# Nanobody design against ferrous iron transport protein A

The target is ferrous iron transport protein A from Bacillota, a small protein involved in bacterial iron uptake. Its binding site combines an exposed strand with a hydrophobic patch formed partly by neighbouring helices.

Target sequence: MRLCEGEVGKTYQVQSMKMAMQTERRLEALGLTPGGHIVVMNKKPRGAMIVKFRGSRFAIGRSMTEKIIVKEASAT

Starting nanobody: EVQLVESGGGLVQAGGFLRLSCELRGSISSTNSMAWFRQAPGKEREFVAGMDSDGDSFEFVKGRFTISRDNAKSTVYLQMSSLKPEDTAIYFCARTDDGFIFLQDGDYAYWGRGTQVTVSS

Modelled complex:
């Protein structure tokens, strides 16, 4: 599923990112890599999100949230 | 050299309006990802609003503060409305090259010196 389809309060595991290499590098520099976990903290109507990753919160725009492929975290 | 120059602060009555400006000067011509933080006396610096490199904005002061930018002037604005005494703080402009909006001040490489906003009751 795409991250933009995620629910507030749920944890997702990153599967892949389907975007330009430069954008991927920026996300990877933040530690957002396949296998990493993201918590959706808030969601704007237009699909932009506030997420928590590795204890830090940041905001990402819809152009990125629609291109990050995730799955629900399997175990609690 | 990169400089962020804030302006537009001052003393205003509650319910009033202010527009803060942050001009980007130096070798970098784009505003990229810019944010406003504020620090009230005795408190930690907190995120107020930000705009990423794609133009998506996040405003934490619900319905009262709006961030915008003018790329031709290399300037980012914070439009403040319905001001309350609790908005009294030093407002800082910040920029990062990453193009993302970070909610922590430690993730920003460039900072202005701040502009004082005082809201009287």
């Amino acid at each position: 599923m795409r991250l933009c389809e995620g629910e507030v309060g749920k944890t997702y595991q990153v599967q892949s990112m389907k975007m330009a290499m430069q954008t991927e590098r920026r996300l990877e520099a933040l530690g957002l890599t396949p296998g990493g976990h993201i918590v959706v903290m808030n969601k704007k109507p237009r699909g932009a999100m506030i997420v928590k990753f590795r204890g830090s919160r940041f905001a990402i725009g819809r152009s990125m949230t629609e291109k990050i492929i995730v799955k629900e975290a399997s175990a609690t | 050299e990169v400089q962020l120059v804030e302006s537009g602060g001052g003393l205003v009555q509650a319910g009033g309006f202010l527009r803060l400006s942050c001009e980007l000067r130096g070798s970098i011509s784009s505003t990229n990802s810019m944010a406003w933080f504020r620090q009230a006396p005795g408190k930690e610096r907190e995120f107020v609003a930000g705009m990423d490199s794609d133009g998506d904005s996040f405003e934490f002061v619900k319905g009262r503060f709006t961030i915008s930018r003018d790329n031709a002037k290399s300037t980012v604005y914070l439009q403040m409305s319905s001001l309350k005494p609790e908005d009294t703080a030093i407002y800082f402009c910040a920029r990062t090259d990453d193009g993302f909006i970070f909610l922590q001040d430690g993730d920003y490489a460039y900072w202005g010196r701040g502009t004082q906003v005082t809201v009287s009751s």

Numbering is sequential along each chain. All structures and binding effects here are computed, not measured.

In the starting binder, CDR3 residues Ile101 and Leu103 form backbone hydrogen bonds with target Ala59 and Arg57. Binder Phe100 sits in the hydrophobic patch, while binder Phe58, in CDR2, lies across the strands. Each design is made from, and compared with, the best so far, called the parent.

## Design 1: F58R+L103P

The short version for F58R+L103P: likely much worse binding. In the parent, binder Phe58 covers target Lys44, Ala48, Met49, Ile50 and Ala59, and binder Leu103 pairs with the target strand. The variant has no reliable pose. Arginine brings charge to a largely nonpolar surface and proline cannot donate a backbone hydrogen bond, so either could be responsible.

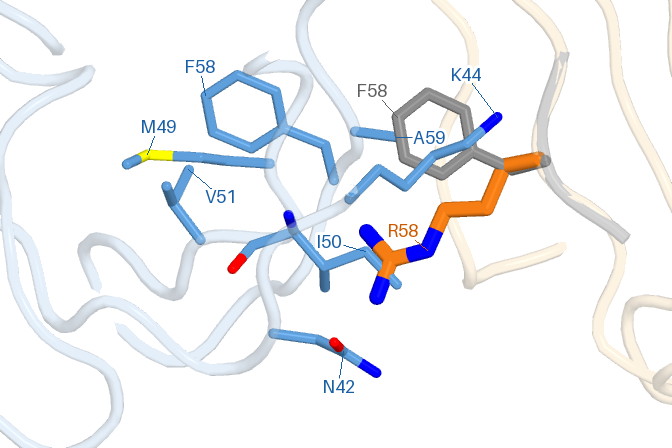
F58R overlaid on the parent's pose near target Lys44, Ile50 and Ala59, with the old side chain gray, the new one orange and target residues blue. Each close-up shows one of several predicted models, with close polar atoms joined by dashes; the text follows the consensus of the predictions, so the two can differ.

## Design 2: F100Y

If you make F100Y, predicted binding drops sharply. Binder Phe100 nestles among target Arg26, Leu27, Leu30, Phe58, Ile60 and Met64. Tyrosine adds only a hydroxyl, but this greasy pocket probably lacks room or a partner for it.

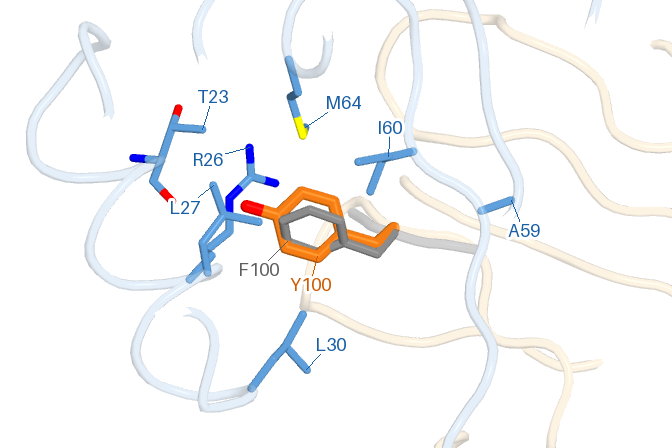
F100Y overlaid on the parent's pose, with target Leu27, Leu30, Ile60 and Met64.

## Design 3: D52S+F100N

If we introduce D52S+F100N, we expect looser binding. Binder Asp52 only grazes target Gly61, whereas binder Phe100 fills the pocket. The small, polar asparagine is the likelier cause, although neither change is tested alone.

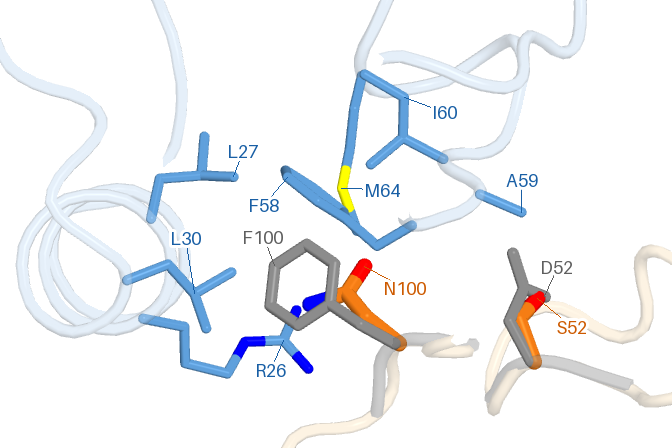
D52S+F100N overlaid on the parent's pose, with target Leu27, Phe58 and Met64.

## Design 4: F100R

Swapping in F100R is predicted to leave a far weaker binder. The ring's pocket contacts give way to an uncertain pose, plausibly because burying a charge among the target's leucines, close to its Arg26, is costly.

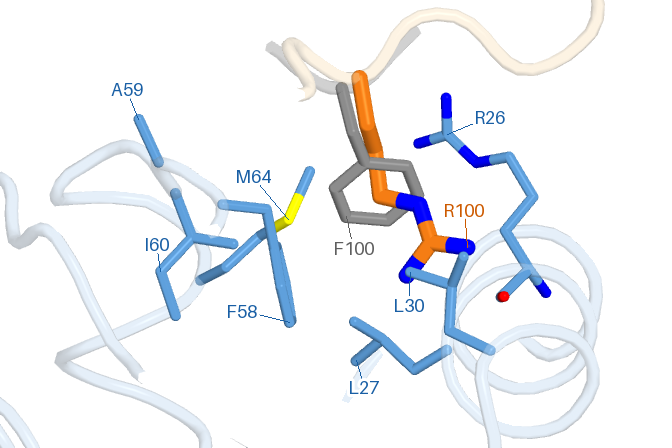
F100R overlaid on the parent's pose, with target Arg26, Leu27 and Leu30.

## Design 5: D54E+F100R

The D54E+F100R variant is modelled to bind much worse. Binder Asp54 hydrogen-bonds to target Ser63, and the longer glutamate might disturb that bond. F100R is already very damaging alone, however, so this says little about position 54.

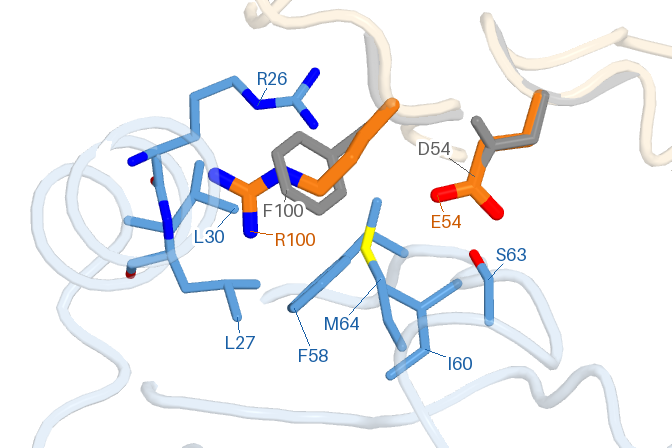
D54E+F100R overlaid on the parent's pose, with target Leu30, Ser63 and Met64.

## Design 6: F102L+Q104A

In short, F102L+Q104A likely worsens binding. In the parent, Phe102 rests against target Leu30 and Phe58, and binder Gln104 brushes target Ser56 and Arg57. With both side chains trimmed, no dependable pose emerges, and their effects cannot be separated.

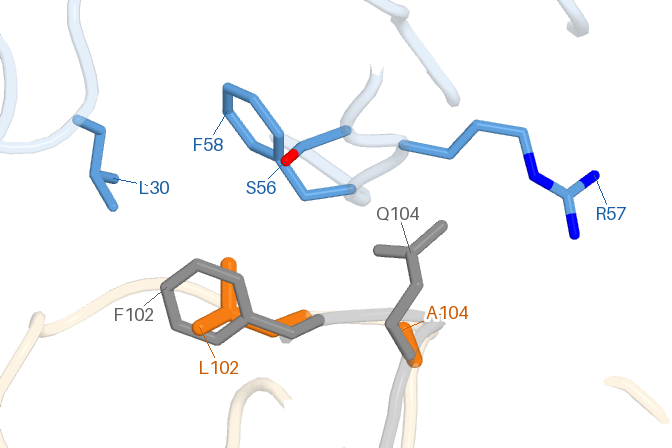
F102L+Q104A with target Leu30, Ser56, Arg57 and Phe58.

## Design 7: T31I+N32G

If you make T31I+N32G, predicted binding stays about level. Neither CDR1 position holds a lasting target contact before or after, which probably explains the tolerance. The starting design remains the parent.

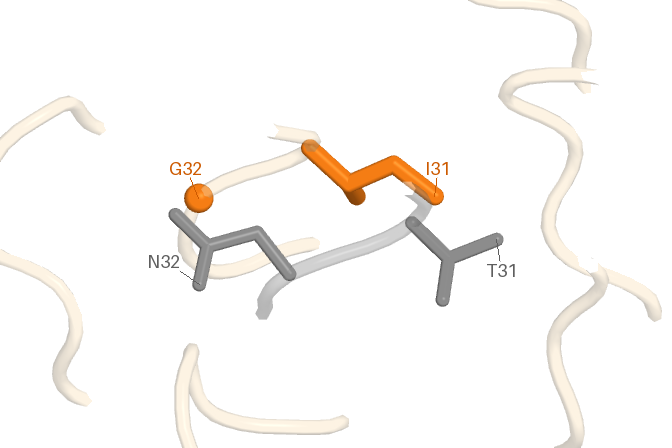
T31I+N32G, with no target residue near enough to draw.

## Design 8: I101Y

If we introduce I101Y, we expect tighter binding. Like isoleucine, binder Tyr101 lies against target Ala59 and pairs with its backbone.

The differences appear elsewhere. Binder Asp56 gains a salt bridge to target Arg46 and contact with target Ala48, and binder Asp54 bonds to the backbone of target Ser63. Binder Phe100 loses contact with target Arg26 and Phe58. The benefit may therefore come from a shift in how the nanobody sits. I101Y is carried forward.

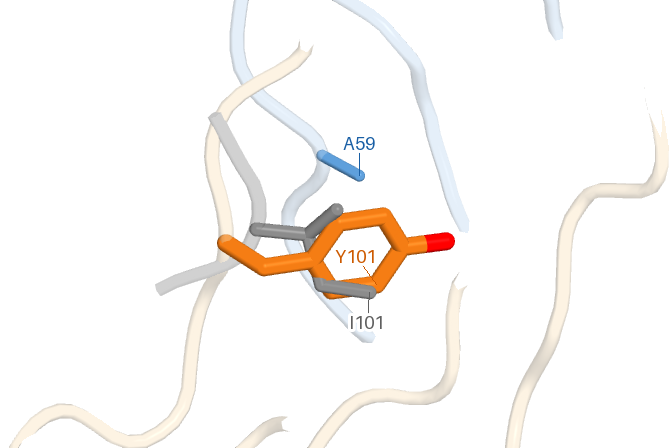
I101Y beside target Ala59.

## Design 9: D107L

Swapping in D107L is predicted to give a much weaker binder. Binder Asp107, in CDR3, has no persistent target contact in this parent, yet the variant cannot be placed reliably. The contacts do not explain this result.

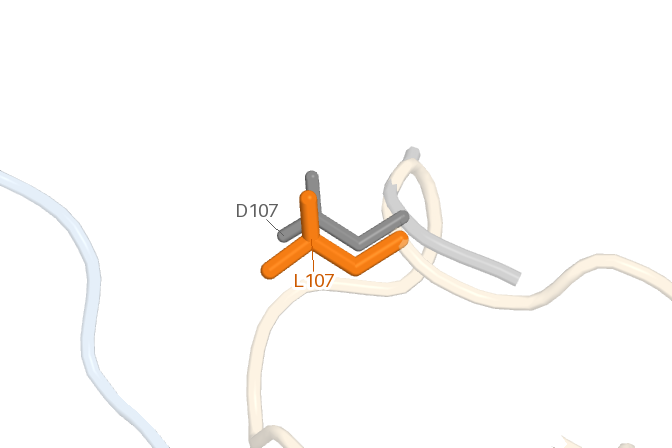
D107L overlaid on the parent's pose, with no target residue near enough to draw.

## Design 10: S57I+F102V

The S57I+F102V variant is modelled to bind far worse. Binder Ser57 only skims target Lys44 in this parent, while binder Phe102 meets target Leu30 and Phe58. Both replacements branch near the backbone and might distort their loops, but neither is isolated.

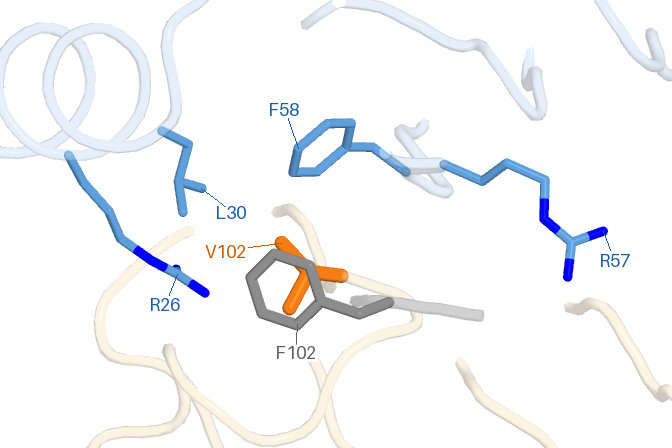
F102V with target Arg26, Leu30, Arg57 and Phe58.

## Design 11: F58T+L103Y

The short version for F58T+L103Y: likely far worse binding. Binder Phe58 spans the target strands, now reaching Asn42 as well, and binder Leu103 fits against target Ile50, Arg57 and Phe58. Threonine may cover too little surface, tyrosine may be too bulky, or both.

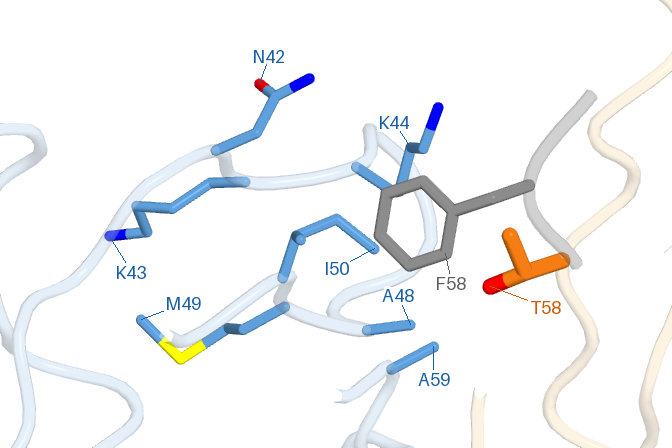
F58T with target Asn42, Lys44, Ile50 and Ala59.

## Design 12: D56N+L103V

If you make D56N+L103V, predicted binding falls steeply. Asparagine removes the charge that binder Asp56 pairs with target Arg46, and valine shortens the side chain that reaches target Ile50. Either loss could matter in this parent.

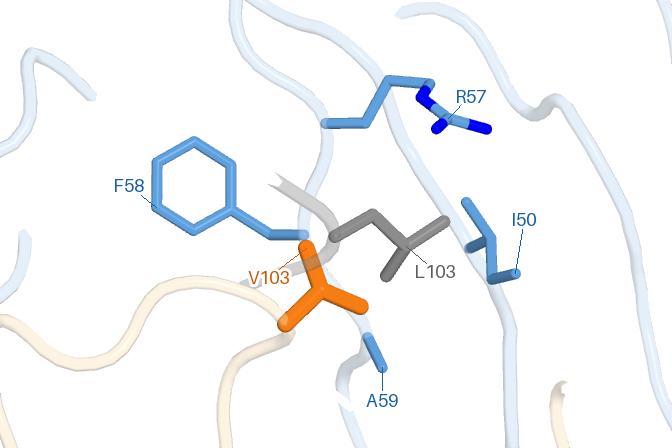
L103V with target Ile50, Arg57, Phe58 and Ala59.

## Design 13: L103F

If we introduce L103F, we expect much looser binding. Phenylalanine is still hydrophobic, yet leucine's fit against target Ile50, Arg57 and Phe58 gives way to an unresolved pose. Shape probably matters here, since a poorly fitting side chain could also disrupt the backbone bond to target Arg57.

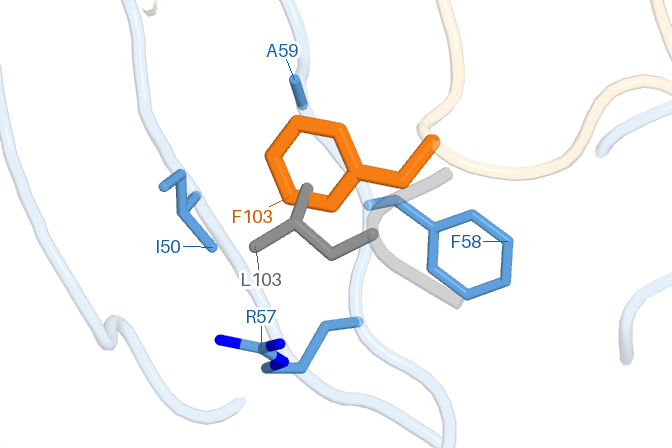
L103F with target Ile50, Arg57, Phe58 and Ala59.

## Design 14: F102W

Swapping in F102W is predicted to weaken the binder greatly. Binder Phe102 lies on target Leu30 and Phe58, at the edge of the hydrophobic pocket. Tryptophan yields no settled pose, perhaps because its larger ring crowds that edge.

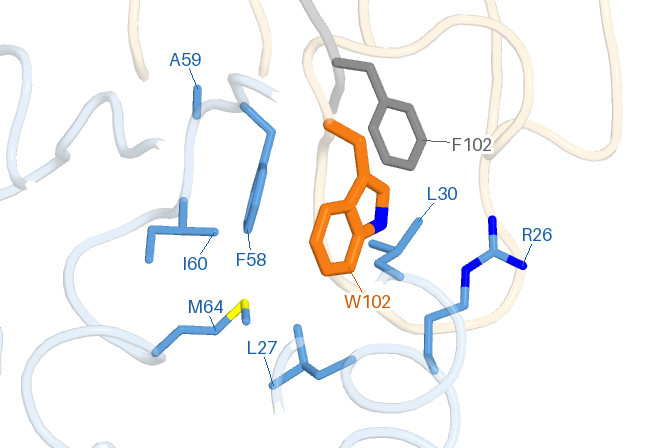
F102W with target Leu27, Leu30, Phe58 and Ile60.

## Design 15: G99N+F102P

The G99N+F102P variant is modelled to bind better. Binder Asn99 lightly touches target Ser63 and Met64, where glycine brushes only the latter. Binder Pro102 keeps the contact with target Phe58 but gives up Leu30.

Elsewhere, binder Asp56 bonds to the backbone of target Arg62, binder Glu59 forms a salt bridge with target Lys44, and binder Leu103 reaches target Ala59. Binder Asp54 loses its bond to the target Ser63 backbone. Proline may stiffen CDR3 in a useful shape, though the gain belongs to the pair. Both changes are carried forward.

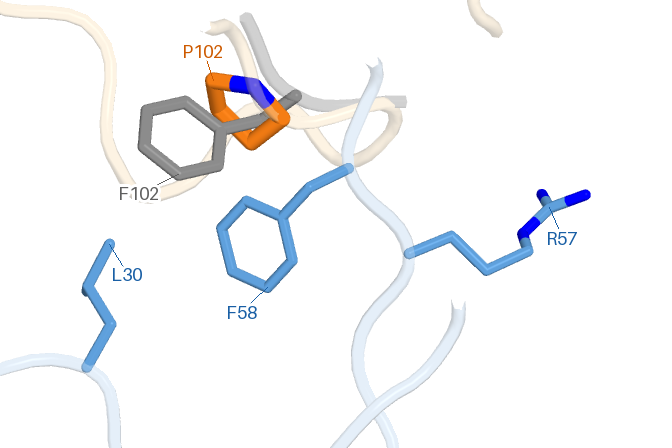
F102P with target Leu30, Arg57 and Phe58.

## Design 16: D56G

In short, D56G likely makes binding much worse. Binder Asp56 now rests on target Ala48 and Gly61 and bonds to the backbone of target Arg62. Glycine has no side chain to fill that space and may also make CDR2 too flexible.

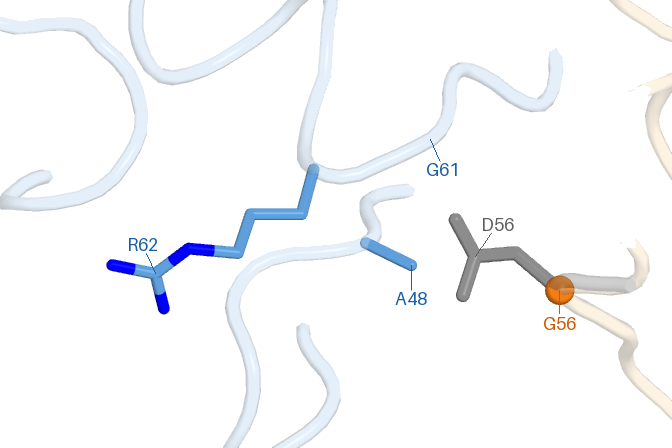
D56G overlaid on the parent's pose, with target Ala48, Gly61 and Arg62.

## Design 17: D56N+D107L

If you make D56N+D107L, predicted binding goes up. Binder Asn56 keeps target Ala48 but loses Gly61 and Arg62. Binder Leu107 settles against target Phe58, which aspartate only grazes. The contacts from binder Glu59 to target Lys44 and from binder Leu103 to target Ala59 disappear.

The added hydrophobic contact may outweigh these losses. Both changes appear in much poorer designs earlier (9 and 12), so context seems to matter: perhaps replacing binder Phe102 with proline opens room for Leu107. Both are carried forward.

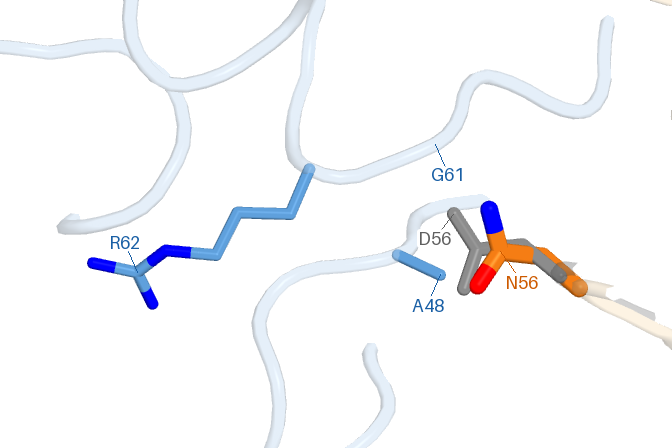
D56N with target Ala48, Gly61 and Arg62.

## Design 18: F58L+Y101F

If we introduce F58L+Y101F, we expect far looser binding. Binder Leu58 retains only target Ile50 from phenylalanine's broad footprint, and binder Asn56 loses target Ala48. Binder Phe101 keeps tyrosine's contacts with target Ala59. This points to position 58, although the missing hydroxyl may contribute. The parent is kept.

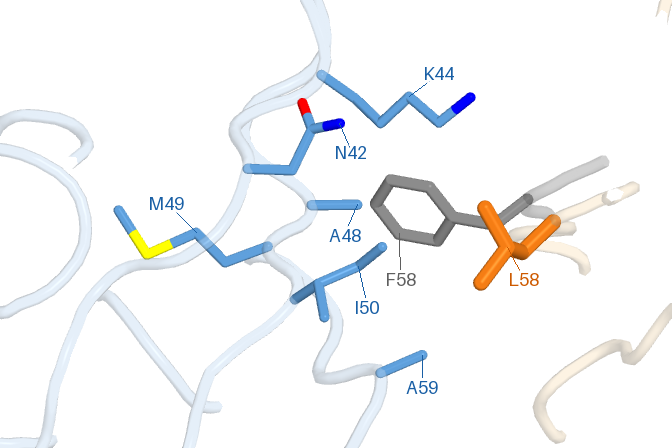
F58L with target Asn42, Lys44, Ala48 and Ile50.

## The resulting design

The best design overall is design 17, which carries D56N+G99N+I101Y+F102P+D107L and is predicted to bind far better than the start, with a confidently modelled interface.

Final sequence: EVQLVESGGGLVQAGGFLRLSCELRGSISSTNSMAWFRQAPGKEREFVAGMDSDGNSFEFVKGRFTISRDNAKSTVYLQMSSLKPEDTAIYFCARTDDNFYPLQDGLYAYWGRGTQVTVSS

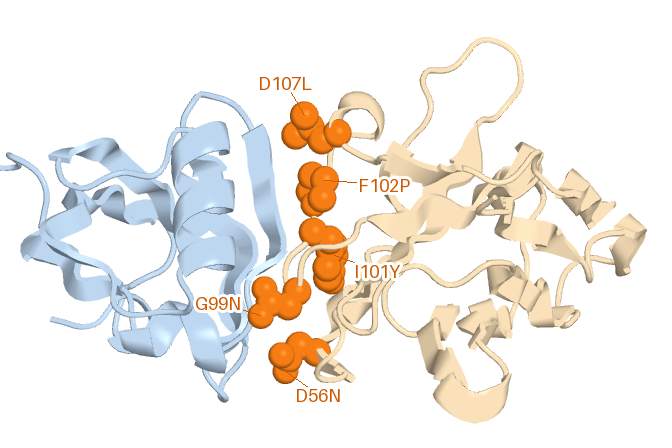
The final complex, with the target pale blue, the binder pale orange and side chains that differ from the start as orange spheres.

## What this target wants

The predictions favor a CDR3 that pairs with the target strand, through backbone bonds from binder Tyr101 to target Ala59 and from binder Leu103 to target Arg57. Hydrophobic binder side chains surround that pairing: Phe100 in the pocket beside the helices, Phe58 across the strands and Leu103 against target Ile50. Polar contacts complete the final interface, with binder Asp54, Ser57, Asp98 and Gln104 meeting target Ser63, Lys44, Arg26 and Arg57, respectively.

Other binder preferences come in combination: Pro102 with Asn99, then Leu107 with Asn56 on that background. The predictions argue against polar or charged groups at binder position 100, phenylalanine at 103, tryptophan at 102 and glycine at 56. They also favor keeping the aromatic ring at binder position 58, although that evidence comes only from paired changes.